Designing a minibinder against endoribonuclease YbeY

A phenylalanine juts from a strand of the bacterial endoribonuclease YbeY, offering its flat, nonpolar ring to a binder. The site around it spans several strands, a loop and a helix bearing arginines. The starting design is a 79-residue minibinder that lays two helices across this surface.

Target sequence: MGSRSRGNQIAVASAGVRVPLGAKLLRQIVEAVLEKERKSGAMVNLTFLSAGRMRSLHRRAFGRSSLTDVIAFSLAHGGTVVGDIYICPQVARKNAKELGVRFREEIVRLVVHGTLHVLGYDHPEGEARQRSPMWLRQERYVRSLAS

Starting binder sequence: MLTKEERIEKIIKLIERLEMMAKIRKAALEIYAEMIEDSKSKKEKEDLKENFNFLLNQYKEDLKLIKELKKELKEVIAE

All structures and binding changes here are computed rather than measured, reflecting how a structure prediction model rates each variant's interface. Each trial makes one edit to the template, the best design so far, and is compared with it.

What does R17L, in the binder's first helix, do to the interface? It is predicted to weaken binding. The arginine lies against the target's F73 and L75 and hydrogen-bonds to the backbone of S74, whereas leucine only grazes L75. Binder M20 also loses target F62. The position seems to use both the reach of arginine and its polar tip, so R17 stays.

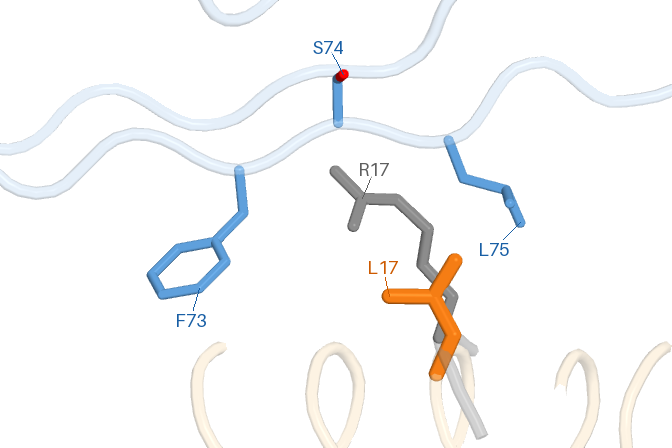
R17L is shown with the old side chain in gray, the new one in orange, and target F73, S74 and L75 in blue. Throughout, dashed lines are the polar contacts of just the one model drawn; only those that persist from model to model count as bonds in the text.

How does N51M, in the second helix, fare? The modelled interaction is about as strong as before, and the edit is not kept. Methionine gives up the asparagine's hydrogen bond to the backbone of target V12 but touches V12 and N45 in addition to A11 and A13. Nearby, a hydrogen bond to target N45 passes from binder Y32 to Q58, and some packing is lost. Gains and losses may cancel.

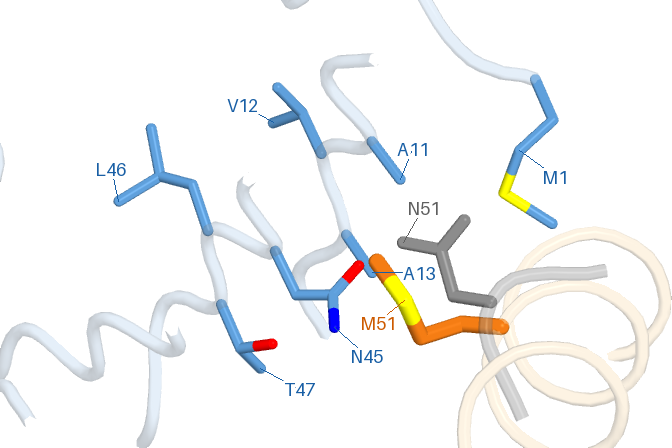
N51M is shown near target A11, V12, A13, N45 and T47.

What follows when R25H puts a histidine in the first helix? The modelled interface improves, and this design becomes the template. The arginine's salt bridge to target D84 gives way to a hydrogen bond with the same residue, and binder M21 gains contact with target V82. A compact ring may satisfy the aspartate while fitting between helix and strand more easily than a long, flexible arginine.

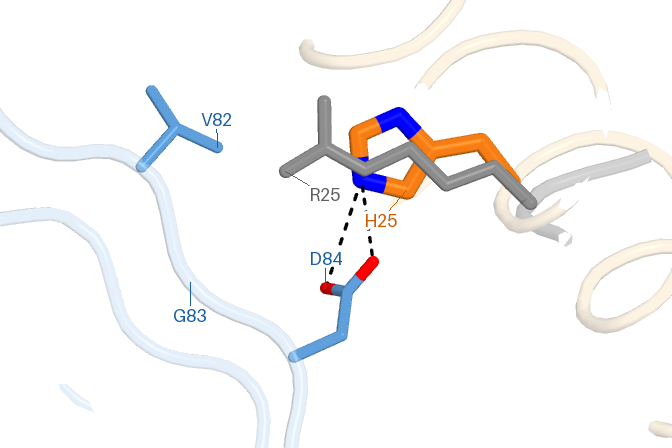
R25H is shown with target V82, G83 and D84.

With H25 in place, what does N51M do? The modelled interaction gets weaker, so N51 remains. Methionine again spreads over target A11, V12, A13 and N45 at the cost of the backbone hydrogen bond, and binder F54 again loses target V44. This time binder Q58 gains no hydrogen bond, which might account for the difference. An edit's effect can depend on the template that receives it.

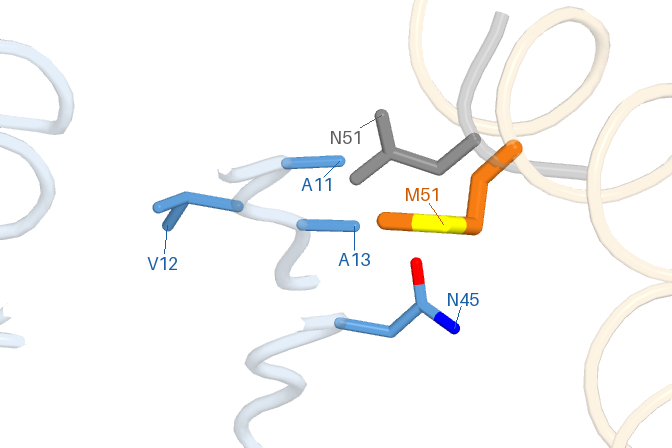
N51M is shown beside target A11, V12, A13 and N45.

How does the design respond to Y32R in the first helix? The modelled interface deteriorates. Tyrosine rests against target A13 and T47 and hydrogen-bonds to T47, while arginine keeps only the hydrogen bond. Among other shifts, binder N51 loses its bond to the target's V12 backbone. The ring's broad surface probably matters over these small strand residues, and the template keeps Y32.

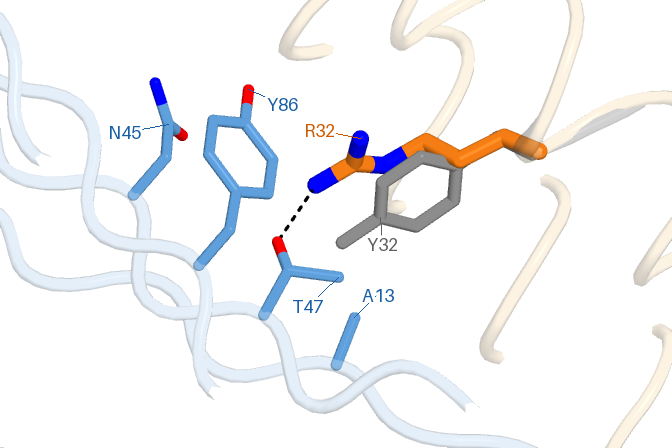
Y32R is shown with target A13, N45, T47 and Y86.

What comes of shortening a first-helix side chain with L18A? The edit is predicted to strengthen binding and joins H25 in the template. Alanine touches target L75 as leucine does, and the only other change is that binder M21 loses target V82. These contacts do not explain the gain, though a smaller side chain may accommodate L75 more comfortably.

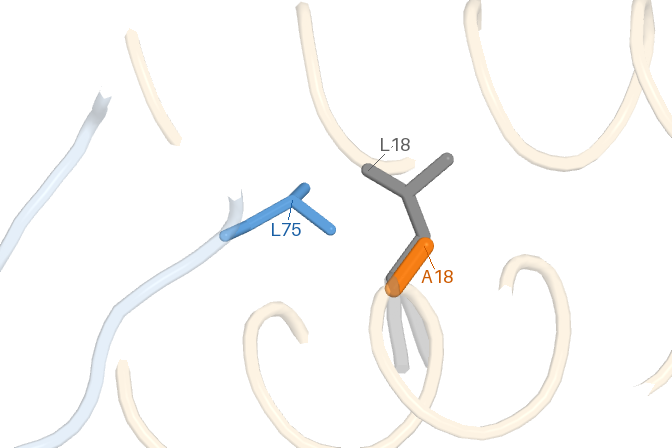
L18A is shown next to target L75.

What is the effect of L48H in the second helix? Predicted binding weakens, and the edit is dropped. Leucine sits against A15 in the target's loop, but histidine only skims S14 and A15. Binder I31, M35 and E44 also lose target S56, L49 and A15, respectively. A polar ring is plausibly a poorer partner for alanine's methyl group, unsettling this end of the interface.

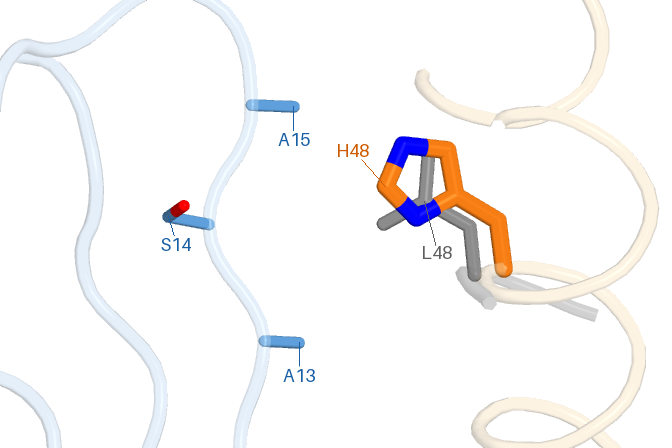
L48H is shown with target A13, S14 and A15.

Where does K23V, in the first helix, leave the design? Predicted binding is essentially unchanged, and the template keeps K23. Lysine and valine both touch A61 on the target's helix, which suggests that a little hydrocarbon is enough here and that the charge adds little.

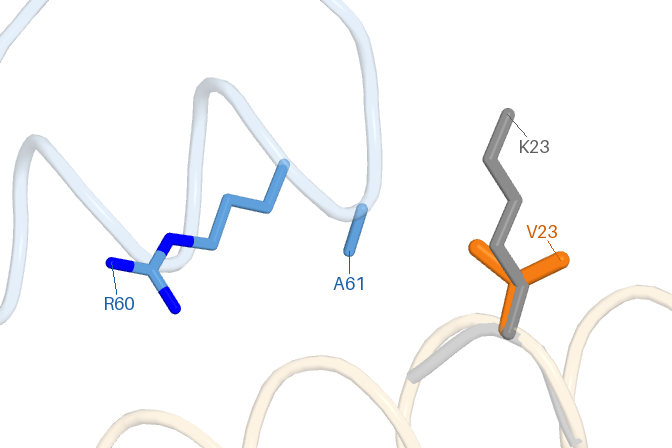
K23V is shown beside target R60 and A61.

What happens with A28P in the first helix? The modelled interface deteriorates sharply, so A28 stays. Alanine touches target Y86, and proline adds L57 and F73. Farther along, however, binder R17 loses both target F73 and its hydrogen bond to the S74 backbone. Proline lacks the amide hydrogen that a helix uses for its own bonding, so it probably distorts the helix at a cost that the new contacts cannot repay.

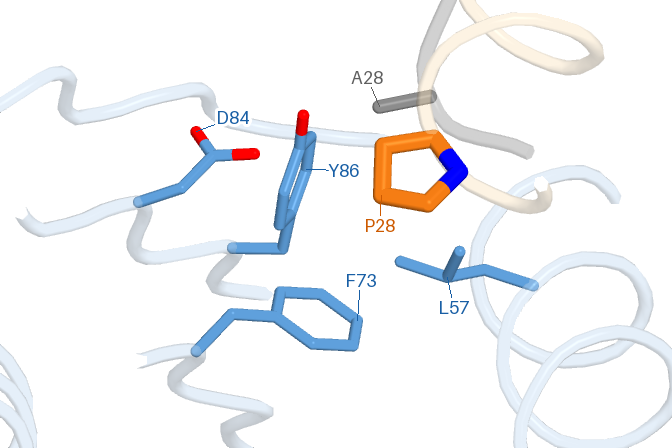
A28P is shown among target L57, F73, D84 and Y86.

How does E44S, in the second helix, compare with the template? The modelled interaction holds about steady, and the edit is not carried forward. Glutamate touches target A15, whereas serine finds no consistent partner. By itself, that contact appears to be worth little.

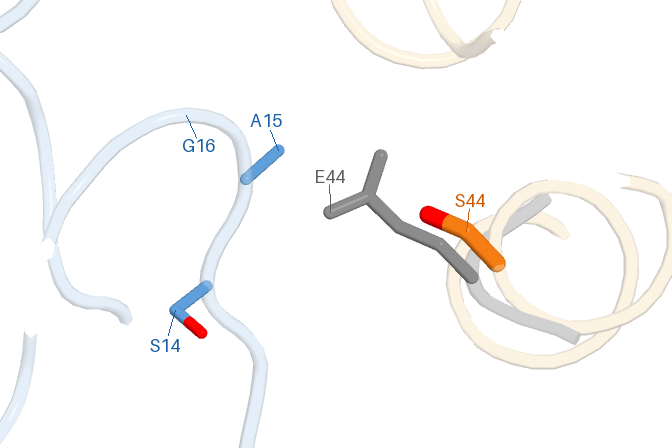
E44S is shown near target S14, A15 and G16.

What results when E30A removes a charge from the first helix? Little change in binding is predicted, and the template stands. The glutamate forms a salt bridge with target R60, which alanine hardly reaches. Binder E34 also pairs with R60 and may cover the loss, and salt bridges open to water often contribute only modestly.

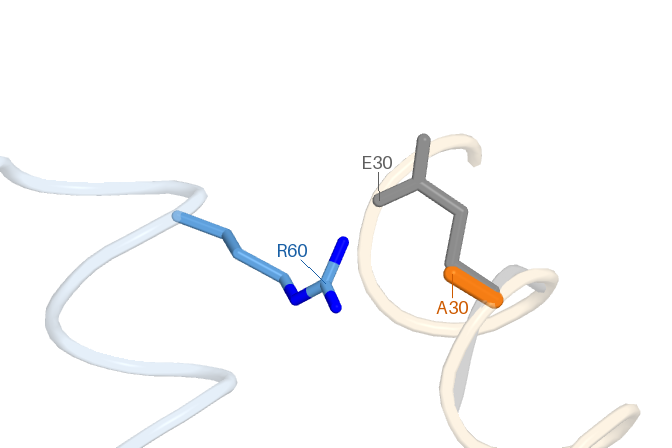
E30A is shown with target R60.

How does the second helix take the edit L48Y? The modelled interaction gets weaker, so L48 is retained. Tyrosine makes a hydrogen bond to the backbone of target S14 but gives up leucine's contact with A15. Binder I31, M35 and E44 lose the same contacts as with histidine. Together, the two variants suggest that an aliphatic side chain suits this loop better than a ring with a polar group.

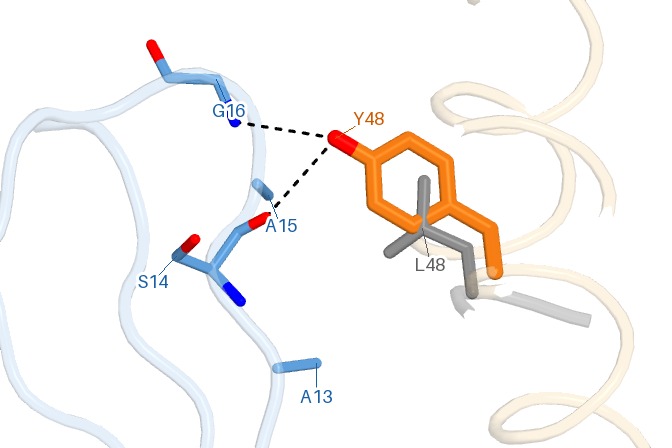
L48Y is shown beside target A13, S14, A15 and G16.

What does M20I change in the first helix? The modelled interface is about as good as before, and M20 stays. Methionine reaches target A61, F62 and F73, while the shorter, branched isoleucine meets only F73. Nonpolar cover for that ring may be all this position needs to supply.

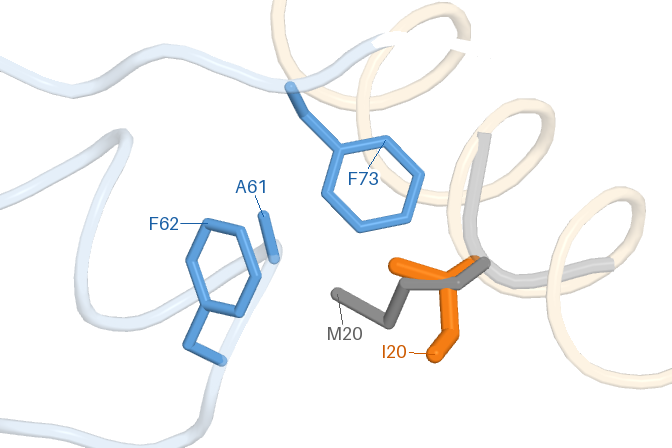
M20I is shown with target A61, F62 and F73.

And what of M21W, one position along? It is predicted to weaken binding greatly and is discarded. Tryptophan keeps methionine's contacts with target F73, S74 and L75 and even adds a hydrogen bond to the S74 backbone. Yet binder R17 comes away from F73 and L75, and binder L14 from target H77. The bulky ring system seems to displace its neighbors, outweighing the contacts gained elsewhere.

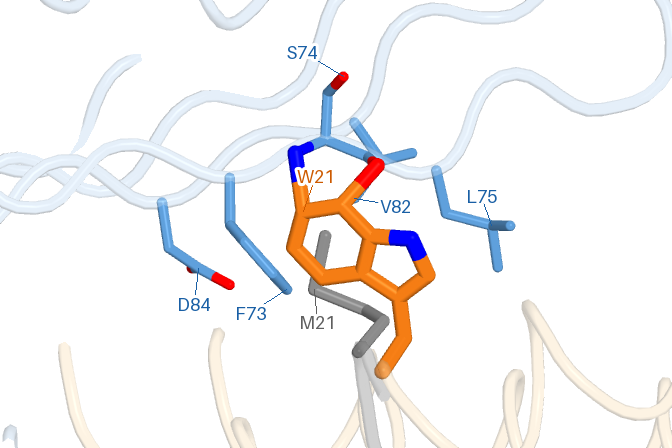
M21W is shown with target F73, S74, L75, V82 and D84.

How does exchanging rings with H25Y, in the first helix, turn out? The modelled interaction gets much weaker, and H25 remains. Tyrosine leans against target L75 and makes no hydrogen bond to D84. Binder R17 and A18 both lose L75, and R17 also loses target F73. Since arginine and histidine each engage D84, the likely costs are an aspartate deprived of its partner and crowding around L75.

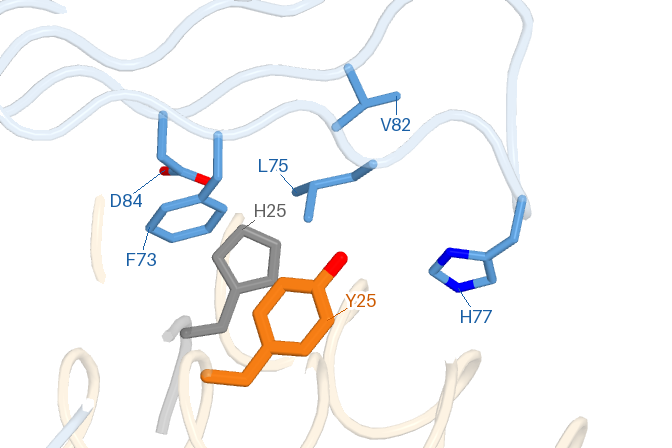
H25Y is shown among target F73, L75, H77, V82 and D84.

What is the outcome of L14I in the first helix? Predicted binding stays about level, leaving the template as it is. Leucine lies against target H77, and its isomer only brushes that residue. Close contact here seems to be optional.

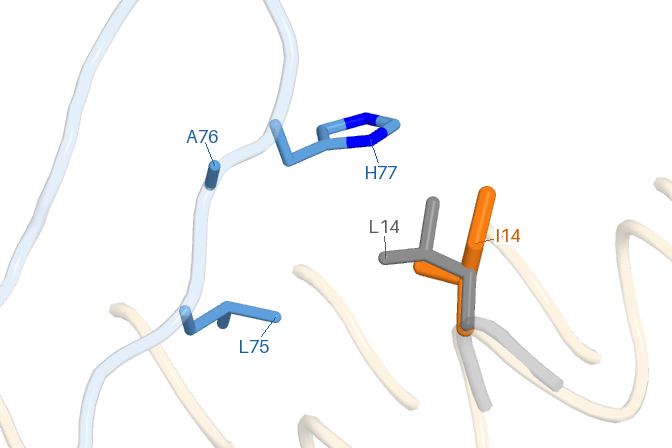
L14I is shown near target L75, A76 and H77.

How does the first-helix edit Y32K fare? The modelled interface deteriorates markedly, and Y32 is kept. Like arginine, lysine preserves the hydrogen bond to target T47 but loses the ring's packing against A13 and T47. Binder L55 also loses target N45. Both variants suggest that a flexible, positive chain cannot stand in for the ring, though the contacts do not clearly explain why lysine costs more.

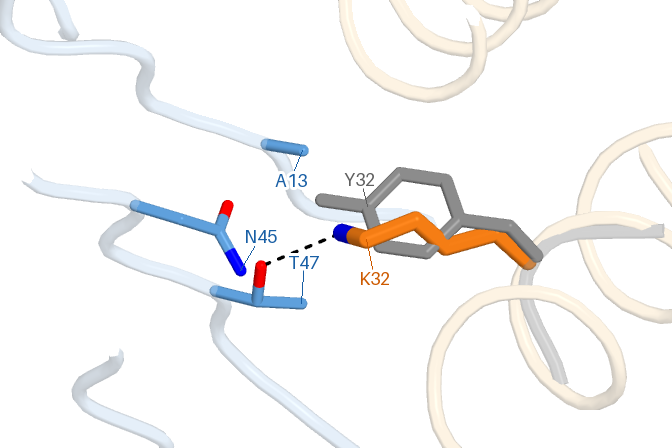
Y32K is shown with target A13, N45 and T47.

What does L69M do in the second helix? It makes no appreciable difference to predicted binding and is not adopted. Leucine is only just within reach of target H77, and methionine has no lasting contact with the target. The position probably lies too far out for this exchange to matter.

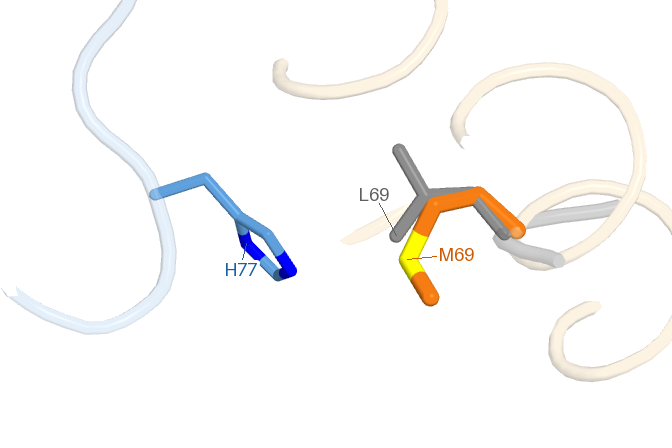
L69M is shown with target H77.

The best design overall carries R25H and L18A. It is predicted to bind far more strongly than the starting design, and its interface is modelled with confidence.

Final binder sequence: MLTKEERIEKIIKLIERAEMMAKIHKAALEIYAEMIEDSKSKKEKEDLKENFNFLLNQYKEDLKLIKELKKELKEVIAE

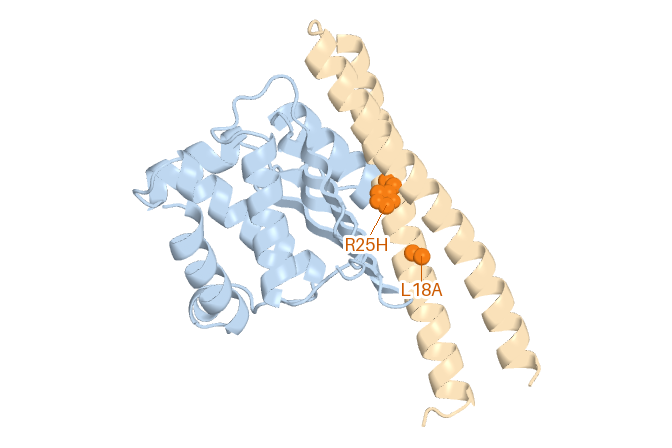
The whole final complex is shown with the target in pale blue, the binder in pale orange and the changed side chains, A18 and H25, as orange spheres.

Around the target's F73, S74 and L75, the predictions favor a close fit without crowding. On the binder, that means a long arginine at 17 to reach the S74 backbone, a small alanine at 18 and a flexible methionine at 21. Position 25 is best served by a compact polar partner for target D84, with histidine ahead of arginine and far ahead of tyrosine.

Elsewhere on the binder, they favor a helix-friendly alanine at 28, a tyrosine at 32 over target A13 and T47, a leucine at 48 against target A15, and an asparagine at 51 bonded to the target's V12 backbone. Binder positions 14, 20, 23, 30, 44 and 69 tolerate the one edit tried at each. Binder I24, I31, M35 and F54 also supply packing, and E34 and D38 pair with target R60 and R53, but their importance is untested.

The predictions argue against leucine at 17, tryptophan at 21, tyrosine at 25, proline at 28, positive chains at 32, polar rings at 48 and, alongside H25, methionine at 51. Above all, they favor side chains that leave their neighbors seated on the target over those that win a new contact at the neighbors' expense.